# Substitutions in a minibinder against a Microbacteriaceae helix-turn-helix protein

The target was a helix-turn-helix protein from Microbacteriaceae, possibly a single domain of a longer chain.

Target sequence: MSLFPSENPAIYAEEAAMVDAGEVIASALEASGLSKSELAAKLNVSKSEITARLEGERNITVRKLAATLHAMGFSLGLNATEPMPDPHRQAYMSWTS

The binder was a helical miniprotein of 84 residues.

Starting design: SMGPFIAMLRVLLEESSDPEEREALQKIIEAAERREDPDDSLVEALKRFLKEHESIMTKSEKRGAKILIRLMEIHVRELKRLAQ

The target's site combined an N-terminal loop and helix, carrying hydrophobic and acidic side chains, with a C-terminal stretch containing H88, Y92 and W95. The starting binder laid helix 4 across this surface, while other parts of it gathered around target W95.

Every structure and binding outcome here was computed, not measured. Each variant was made from, and compared with, the best design at that point, called the parent. Substitutions always refer to the binder.

## 1. D37E+S60K

Binder D37, in a loop, had no steady contact with the target, and S60 on helix 4 only grazed target H88. The variant came out ahead in the prediction and became the parent.

E37 remained uninvolved, while K60 packed against target P87. The binder also shifted: its M2, A31 and A32 left target W95, its G3 backbone hydrogen-bonded to that residue, and its P4 settled against target Y92 and W95. The new seating may have helped, but neither substitution could be credited alone.

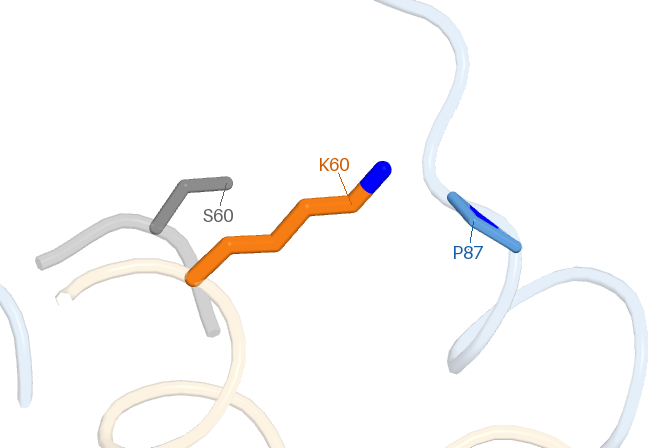
S60K beside target P87, with the old side chain in gray, the new one in orange and target residues in blue. The close-ups each come from a single predicted structure, whose polar contacts are dashed; the text counts only contacts that most of the models share.

## 2. R63Y+R70V

Both arginines sat on helix 4. R63 formed salt bridges with target D20 and D86. R70 packed on target E15 and M18, paired its charge with that glutamate and hydrogen-bonded to the target's G56 backbone. Predicted affinity fell sharply.

Y63 lay against target V19 and D20, and V70 touched only target E15. Stripping positive charge from an acidic surface was the likely cost, though each substitution's share was unknown.

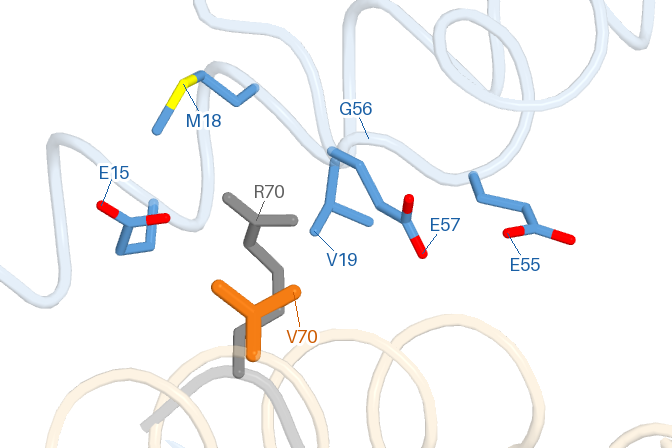
R70V with target E15, M18, V19 and the E55–E57 stretch.

## 3. G3R

G3, on binder helix 1, hydrogen-bonded to target W95 through its backbone. With arginine there, the modelled interaction was essentially unchanged, and the parent stayed.

R3 packed on the tryptophan instead, while binder E15 stopped packing on target H88. The gains and losses may simply have balanced.

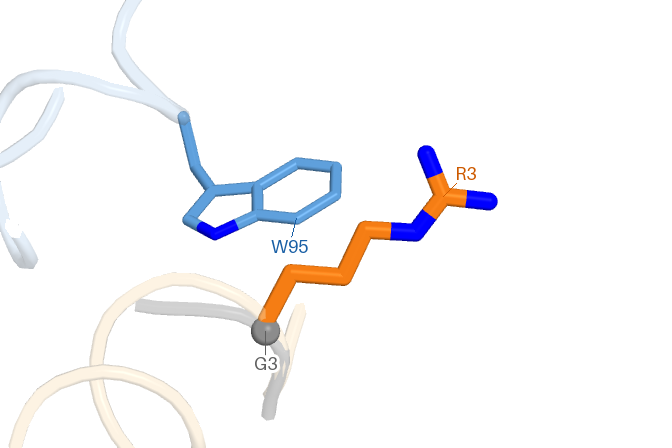
G3R next to target W95.

## 4. R63Q+I74A

Binder R63 bridged target D20 and D86, and I74, further along helix 4, packed on target P5 and E15. The pair was computed to be strongly unfavorable.

Q63 hydrogen-bonded to target D20 and touched E23, but could form no salt bridge. A74 hardly reached target I11, and the binder's G3 hydrogen bond disappeared. Lost charge and lost packing could both have contributed.

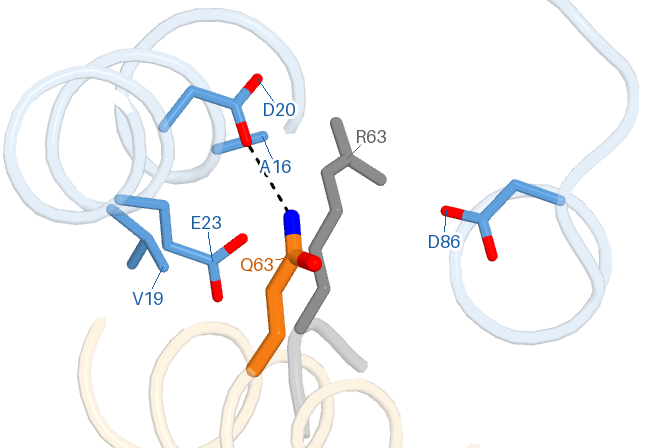
R63Q among target A16, V19, D20, E23 and D86.

## 5. S41E

S41, on binder helix 3, made no lasting contact with the target. Glutamate left predicted affinity about where it was.

E41 did not engage the target either, so its charge was presumably too distant to matter.

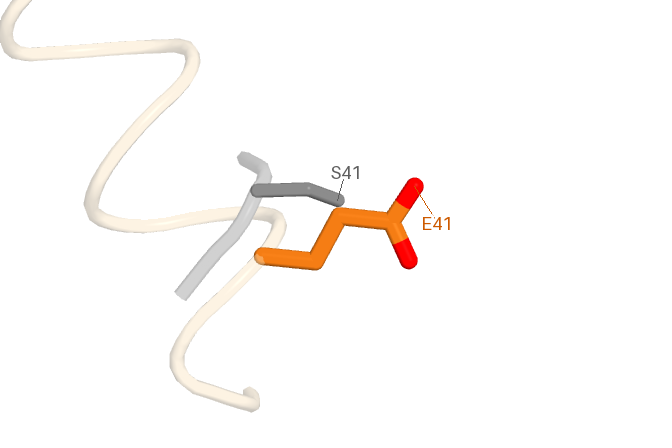
S41E, with no target residue near enough to draw.

## 6. L12A+E15D

Binder L12 and E15, on helix 1, both packed on target H88, and the glutamate also hydrogen-bonded to it. This variant came out behind in the prediction.

Neither shorter side chain held a contact. The binder shifted, giving up the contacts of its G3 and P4 and placing its M2, F5 and A32 on target W95. The hold on the histidine may have helped keep helix 1 in place.

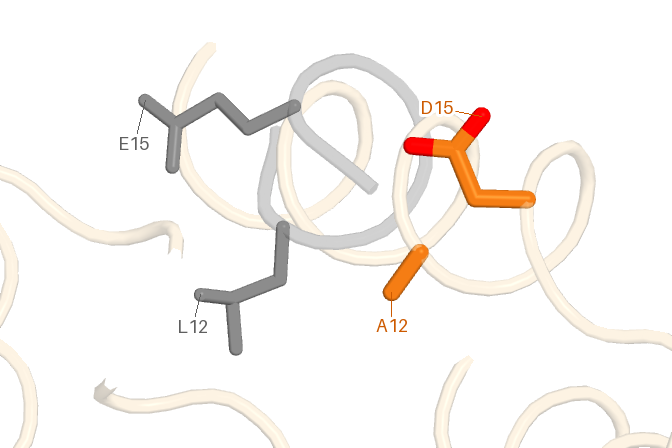
L12A and E15D, with the old binder laid onto the new pose and no target residue near enough to draw.

## 7. L12R+L79N

Binder L12 rested on target H88, and L79, on helix 4, on target F4. These substitutions were predicted to diminish binding greatly.

N79 still touched the phenylalanine, but R12 found no steady partner. The pose moved again, and binder M2 and A32 replaced G3 and P4 at target W95. Polar groups probably suited these ring contacts less well than leucine, although the two effects could not be separated.

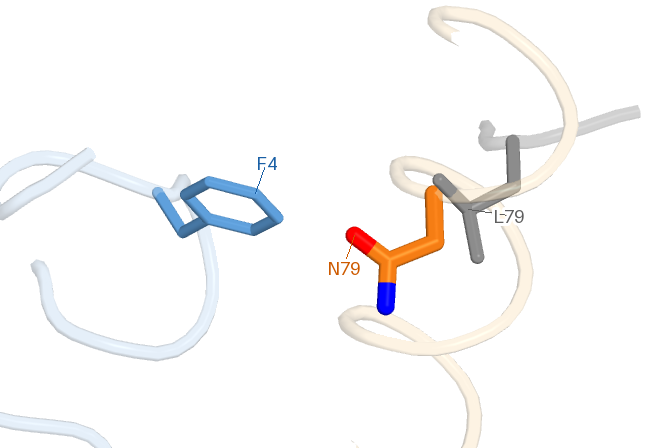
L79N beside target F4.

## 8. K60S

Binder K60 packed on target P87. Restoring the original serine made little difference to the prediction, and the parent kept its lysine.

S60 just brushed target H88, and the binder lost its G3 hydrogen bond and the packing of its E15 on the histidine. The lysine therefore seemed dispensable, leaving the gain in variant 1 without a clear explanation.

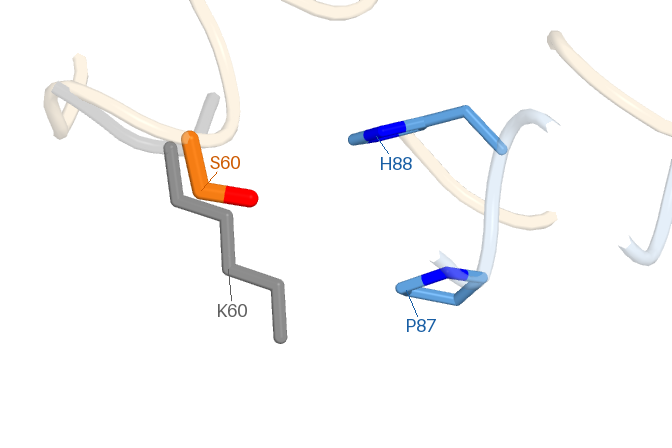
K60S near target P87 and H88.

## 9. E15Q+R70Y

Binder E15 hydrogen-bonded to target H88, while R70 engaged the target's E15, M18 and G56 backbone. The modelled interaction got much weaker.

Q15 lost the histidine. Y70 packed on target E15 and V19 and hydrogen-bonded to the E55 backbone, but the salt bridge was gone, and the binder slid back toward its starting contacts with target W95. As in variant 2, losing R70 was a plausible cause, though again it had not changed alone.

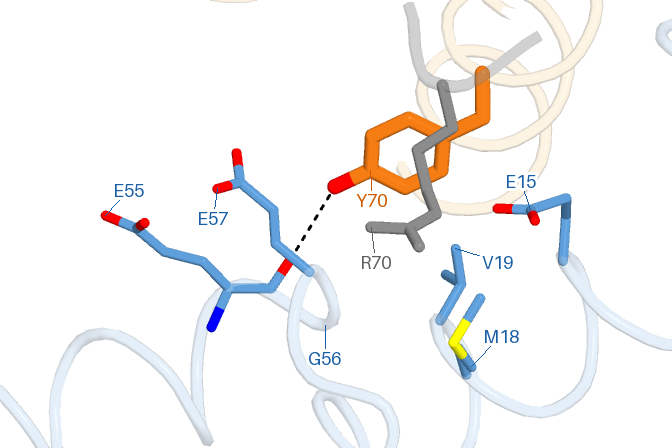
R70Y with target E15, M18, V19 and the E55–E57 stretch.

## 10. L79F

Binder L79, near the end of helix 4, packed against target F4. Phenylalanine was computed to be roughly neutral and was not kept.

F79 made no steady contact, so no aromatic pair formed. That the leucine's contact could vanish so cheaply suggested this edge of the interface carried little weight.

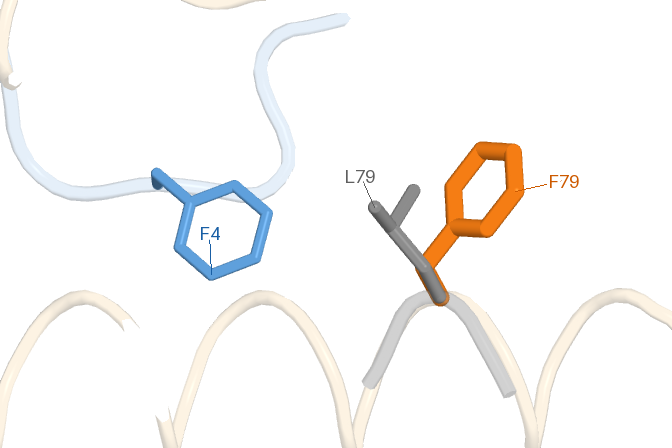
L79F and target F4.

## 11. R63V+E78L

Binder R63 paired with target D20 and D86, and E78, on the same helix, packed on target F4. The variant finished far behind the parent in the prediction.

No reliable pose emerged, so new contacts could not be described. Removing the R63 salt bridges fitted the earlier losses, but E78L could also have played a part.

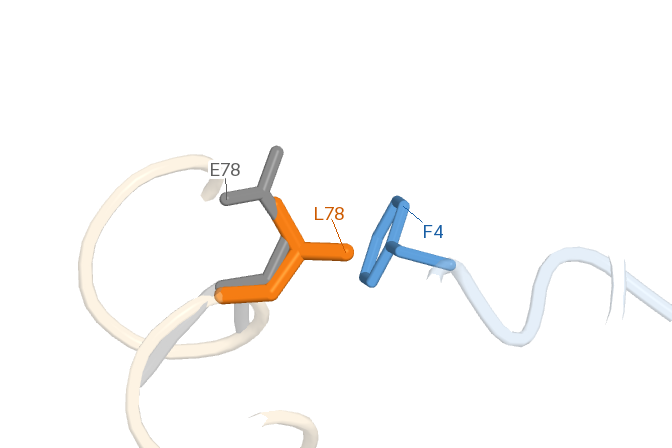
E78L near target F4, with the variant laid onto the parent's pose.

## 12. I74L

Binder I74 lay against target P5 and E15. Predicted affinity held about level with leucine, and the parent was retained.

L74 kept the glutamate contact and lost the proline. Apparently the exact shape of an aliphatic side chain this size mattered little here.

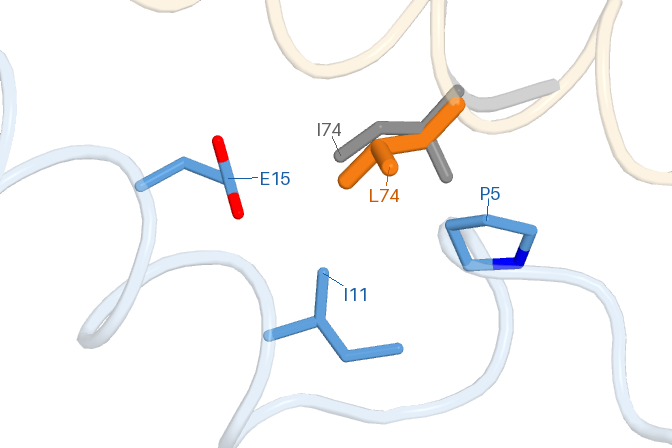
I74L with target P5, I11 and E15.

## 13. E15D+R63K

Binder E15 packed on and hydrogen-bonded to target H88, and R63 bridged target D20 and D86. Although both substitutions conserved charge, they were predicted to diminish binding.

D15 kept the hydrogen bond without the packing, and K63 paired with target D20 only. Arginine's broad guanidinium group can span neighboring carboxylates more readily than lysine's amine, so reach may have mattered at either position.

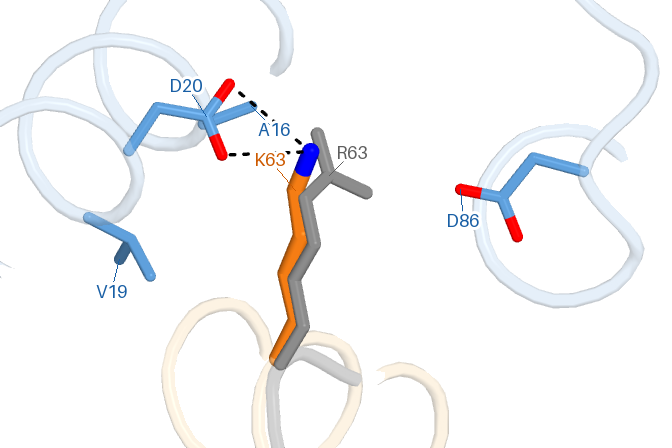
R63K with target A16, V19, D20 and D86.

## 14. M8L+E37Y

M8, on binder helix 1, packed on target Y92, while E37 had no steady partner. The modelled interaction got neither stronger nor weaker to any real degree, so the parent stood.

L8 touched target H88 as well as Y92, and Y37 stayed clear. Helix 4 traded some contacts with target F4 and P5 for others with M1 and L3. Leucine seemed an adequate hydrophobic stand-in for methionine.

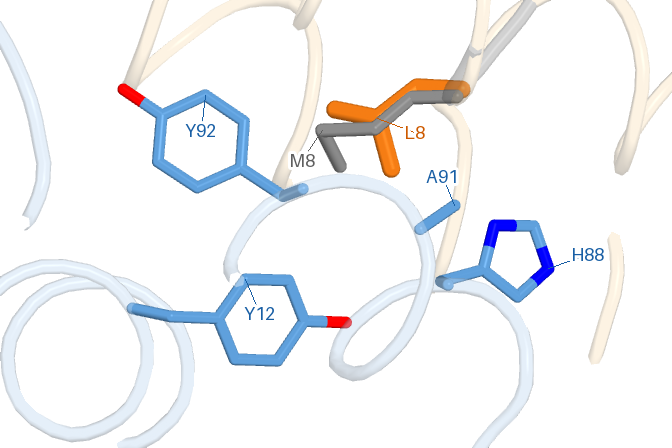
M8L among target Y12, H88, A91 and Y92.

## 15. F5W

F5, on binder helix 1, had no persistent target contact. Tryptophan came out level with it in the prediction and was not adopted.

The larger ring made no steady contact either, which probably explained the indifference.

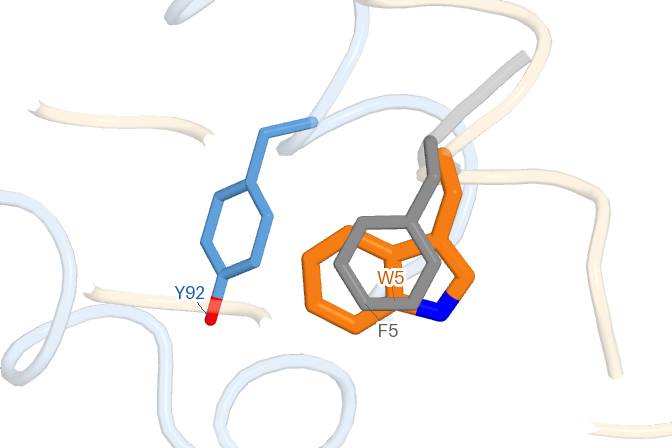
F5W in the vicinity of target Y92.

## 16. I74R

Binder I74 packed on target P5 and on the side chain of target E15. Arginine was predicted to boost binding, and this variant became the parent.

R74 packed on target I11 and E15 and formed salt bridges with target E14 and E15. Its aliphatic stem probably supplied the packing that isoleucine or leucine had offered, while its tip added charge pairing. Binder E78 and L82 let go of target F4, evidently an affordable loss.

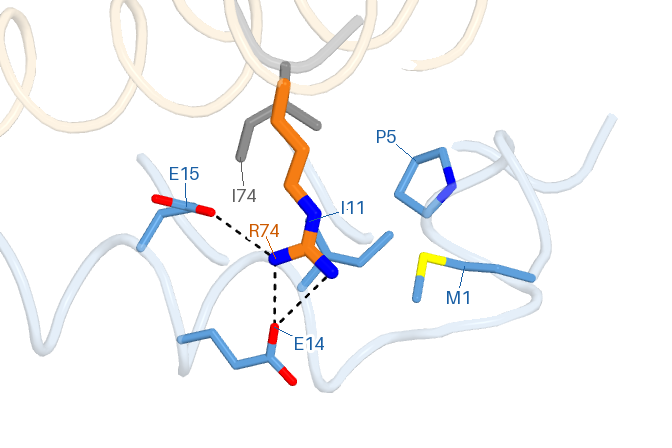
I74R with target M1, P5, I11, E14 and E15.

## 17. L12I+R63F

In the new parent, binder L12 still packed on target H88, and R63 still bridged target D20 and D86. Predicted affinity dropped steeply with these replacements.

I12 scarcely met the histidine, and F63 lay on target V19 and D20, much as tyrosine had. An aromatic ring probably could not make up for the salt bridges, though the looser contact at binder position 12 may have added to the loss.

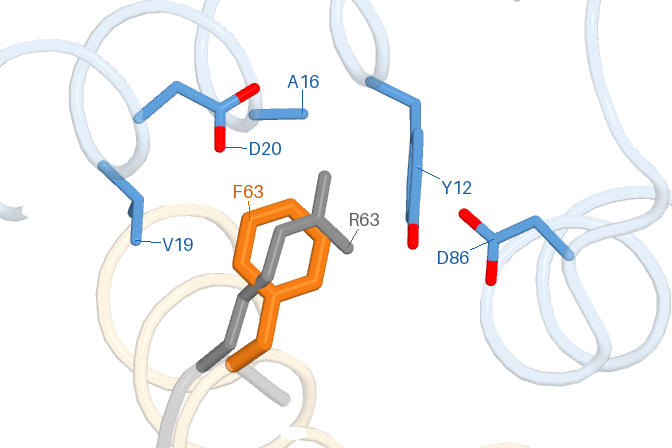
R63F with target Y12, A16, V19, D20 and D86.

## 18. A7G+H75R

Binder A7, on helix 1, packed on target A91, and H75, on helix 4, lightly touched target L3. The combination was computed to be highly unfavorable.

Neither new residue held a contact, and the binder moved. Its P4 and M8 left the target's C-terminal aromatic rings, while its S1 and M2 reached target Y12 and its R34 met target L3. Glycine may have loosened helix 1, or arginine may have fitted poorly, but the contacts did not show which.

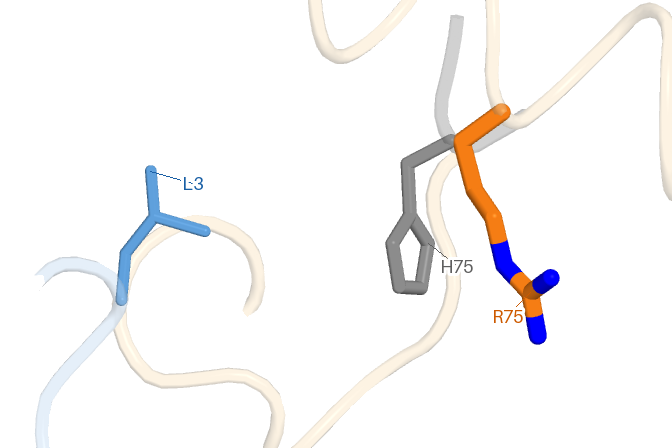
H75R near target L3.

## 19. M8L+L71A

Binder M8 packed on target Y92. L71, in the middle of helix 4, sat among target I11, Y12, E15 and Y92. In the prediction, the variant came out well behind.

L8 again touched target H88 and Y92, whereas A71 only skimmed target I11 and E15. Since M8L had been tolerated in variant 14, the likelier cause was the gap left by L71, which had linked the target's N-terminal and C-terminal helices.

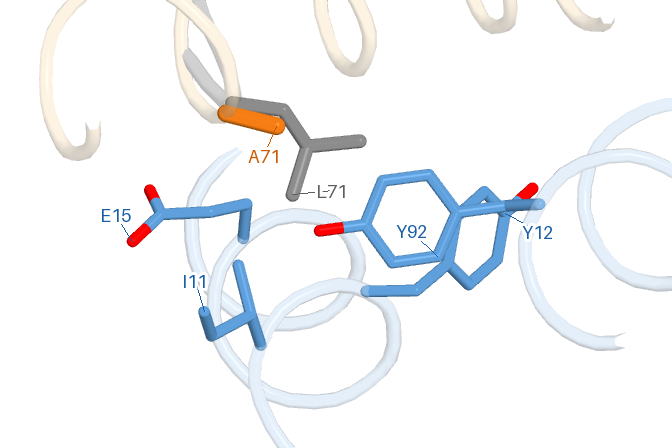
L71A among target I11, Y12, E15 and Y92.

## What the target wants from a binder

The best design was variant 16, carrying D37E+S60K+I74R. It came out far ahead of the starting design in the prediction, with a confidently modelled interface.

Final design: SMGPFIAMLRVLLEESSDPEEREALQKIIEAAERREEPDDSLVEALKRFLKEHESIMTKKEKRGAKILIRLMERHVRELKRLAQ

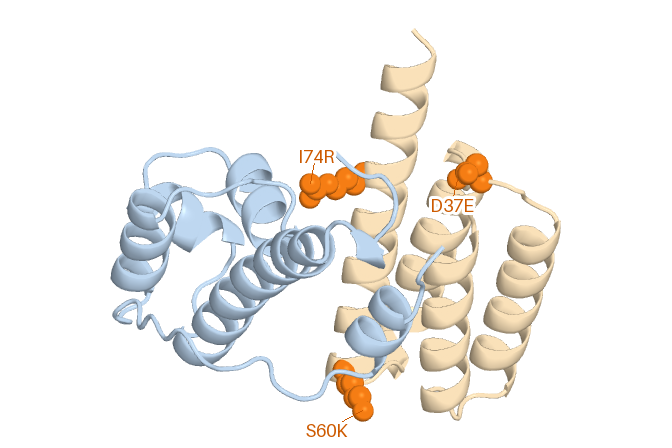
The final complex, with the target in pale blue, the binder in pale orange and side chains that differ from the start as orange spheres.

The predictions favored a helix 4 with a hydrophobic center flanked by arginines. Binder L71 filled the space by target Y12 and Y92, alongside I67, which was never varied. R63 paired with target D20 and D86, R70 with target E15 and the G56 backbone, and R74 with target E14 and E15. Only R74 was shown to help by a lone substitution; the case for R63, R70 and L71 rested on paired ones.

On helix 1, the predictions favored hydrophobic packing from P4, A7 and M8 against target A91, Y92 and W95, with L12 and a full-length E15 holding target H88. Binder positions 3, 5, 37, 41, 60 and 79 looked more permissive.

The changes to avoid, as far as the models showed, were replacing R63 or R70, shrinking L71 or residue 74 to alanine, loosening the hold on target H88, and combining A7G with H75R. Long, positively charged side chains were favored where they could both pack on the target and reach its carboxylates.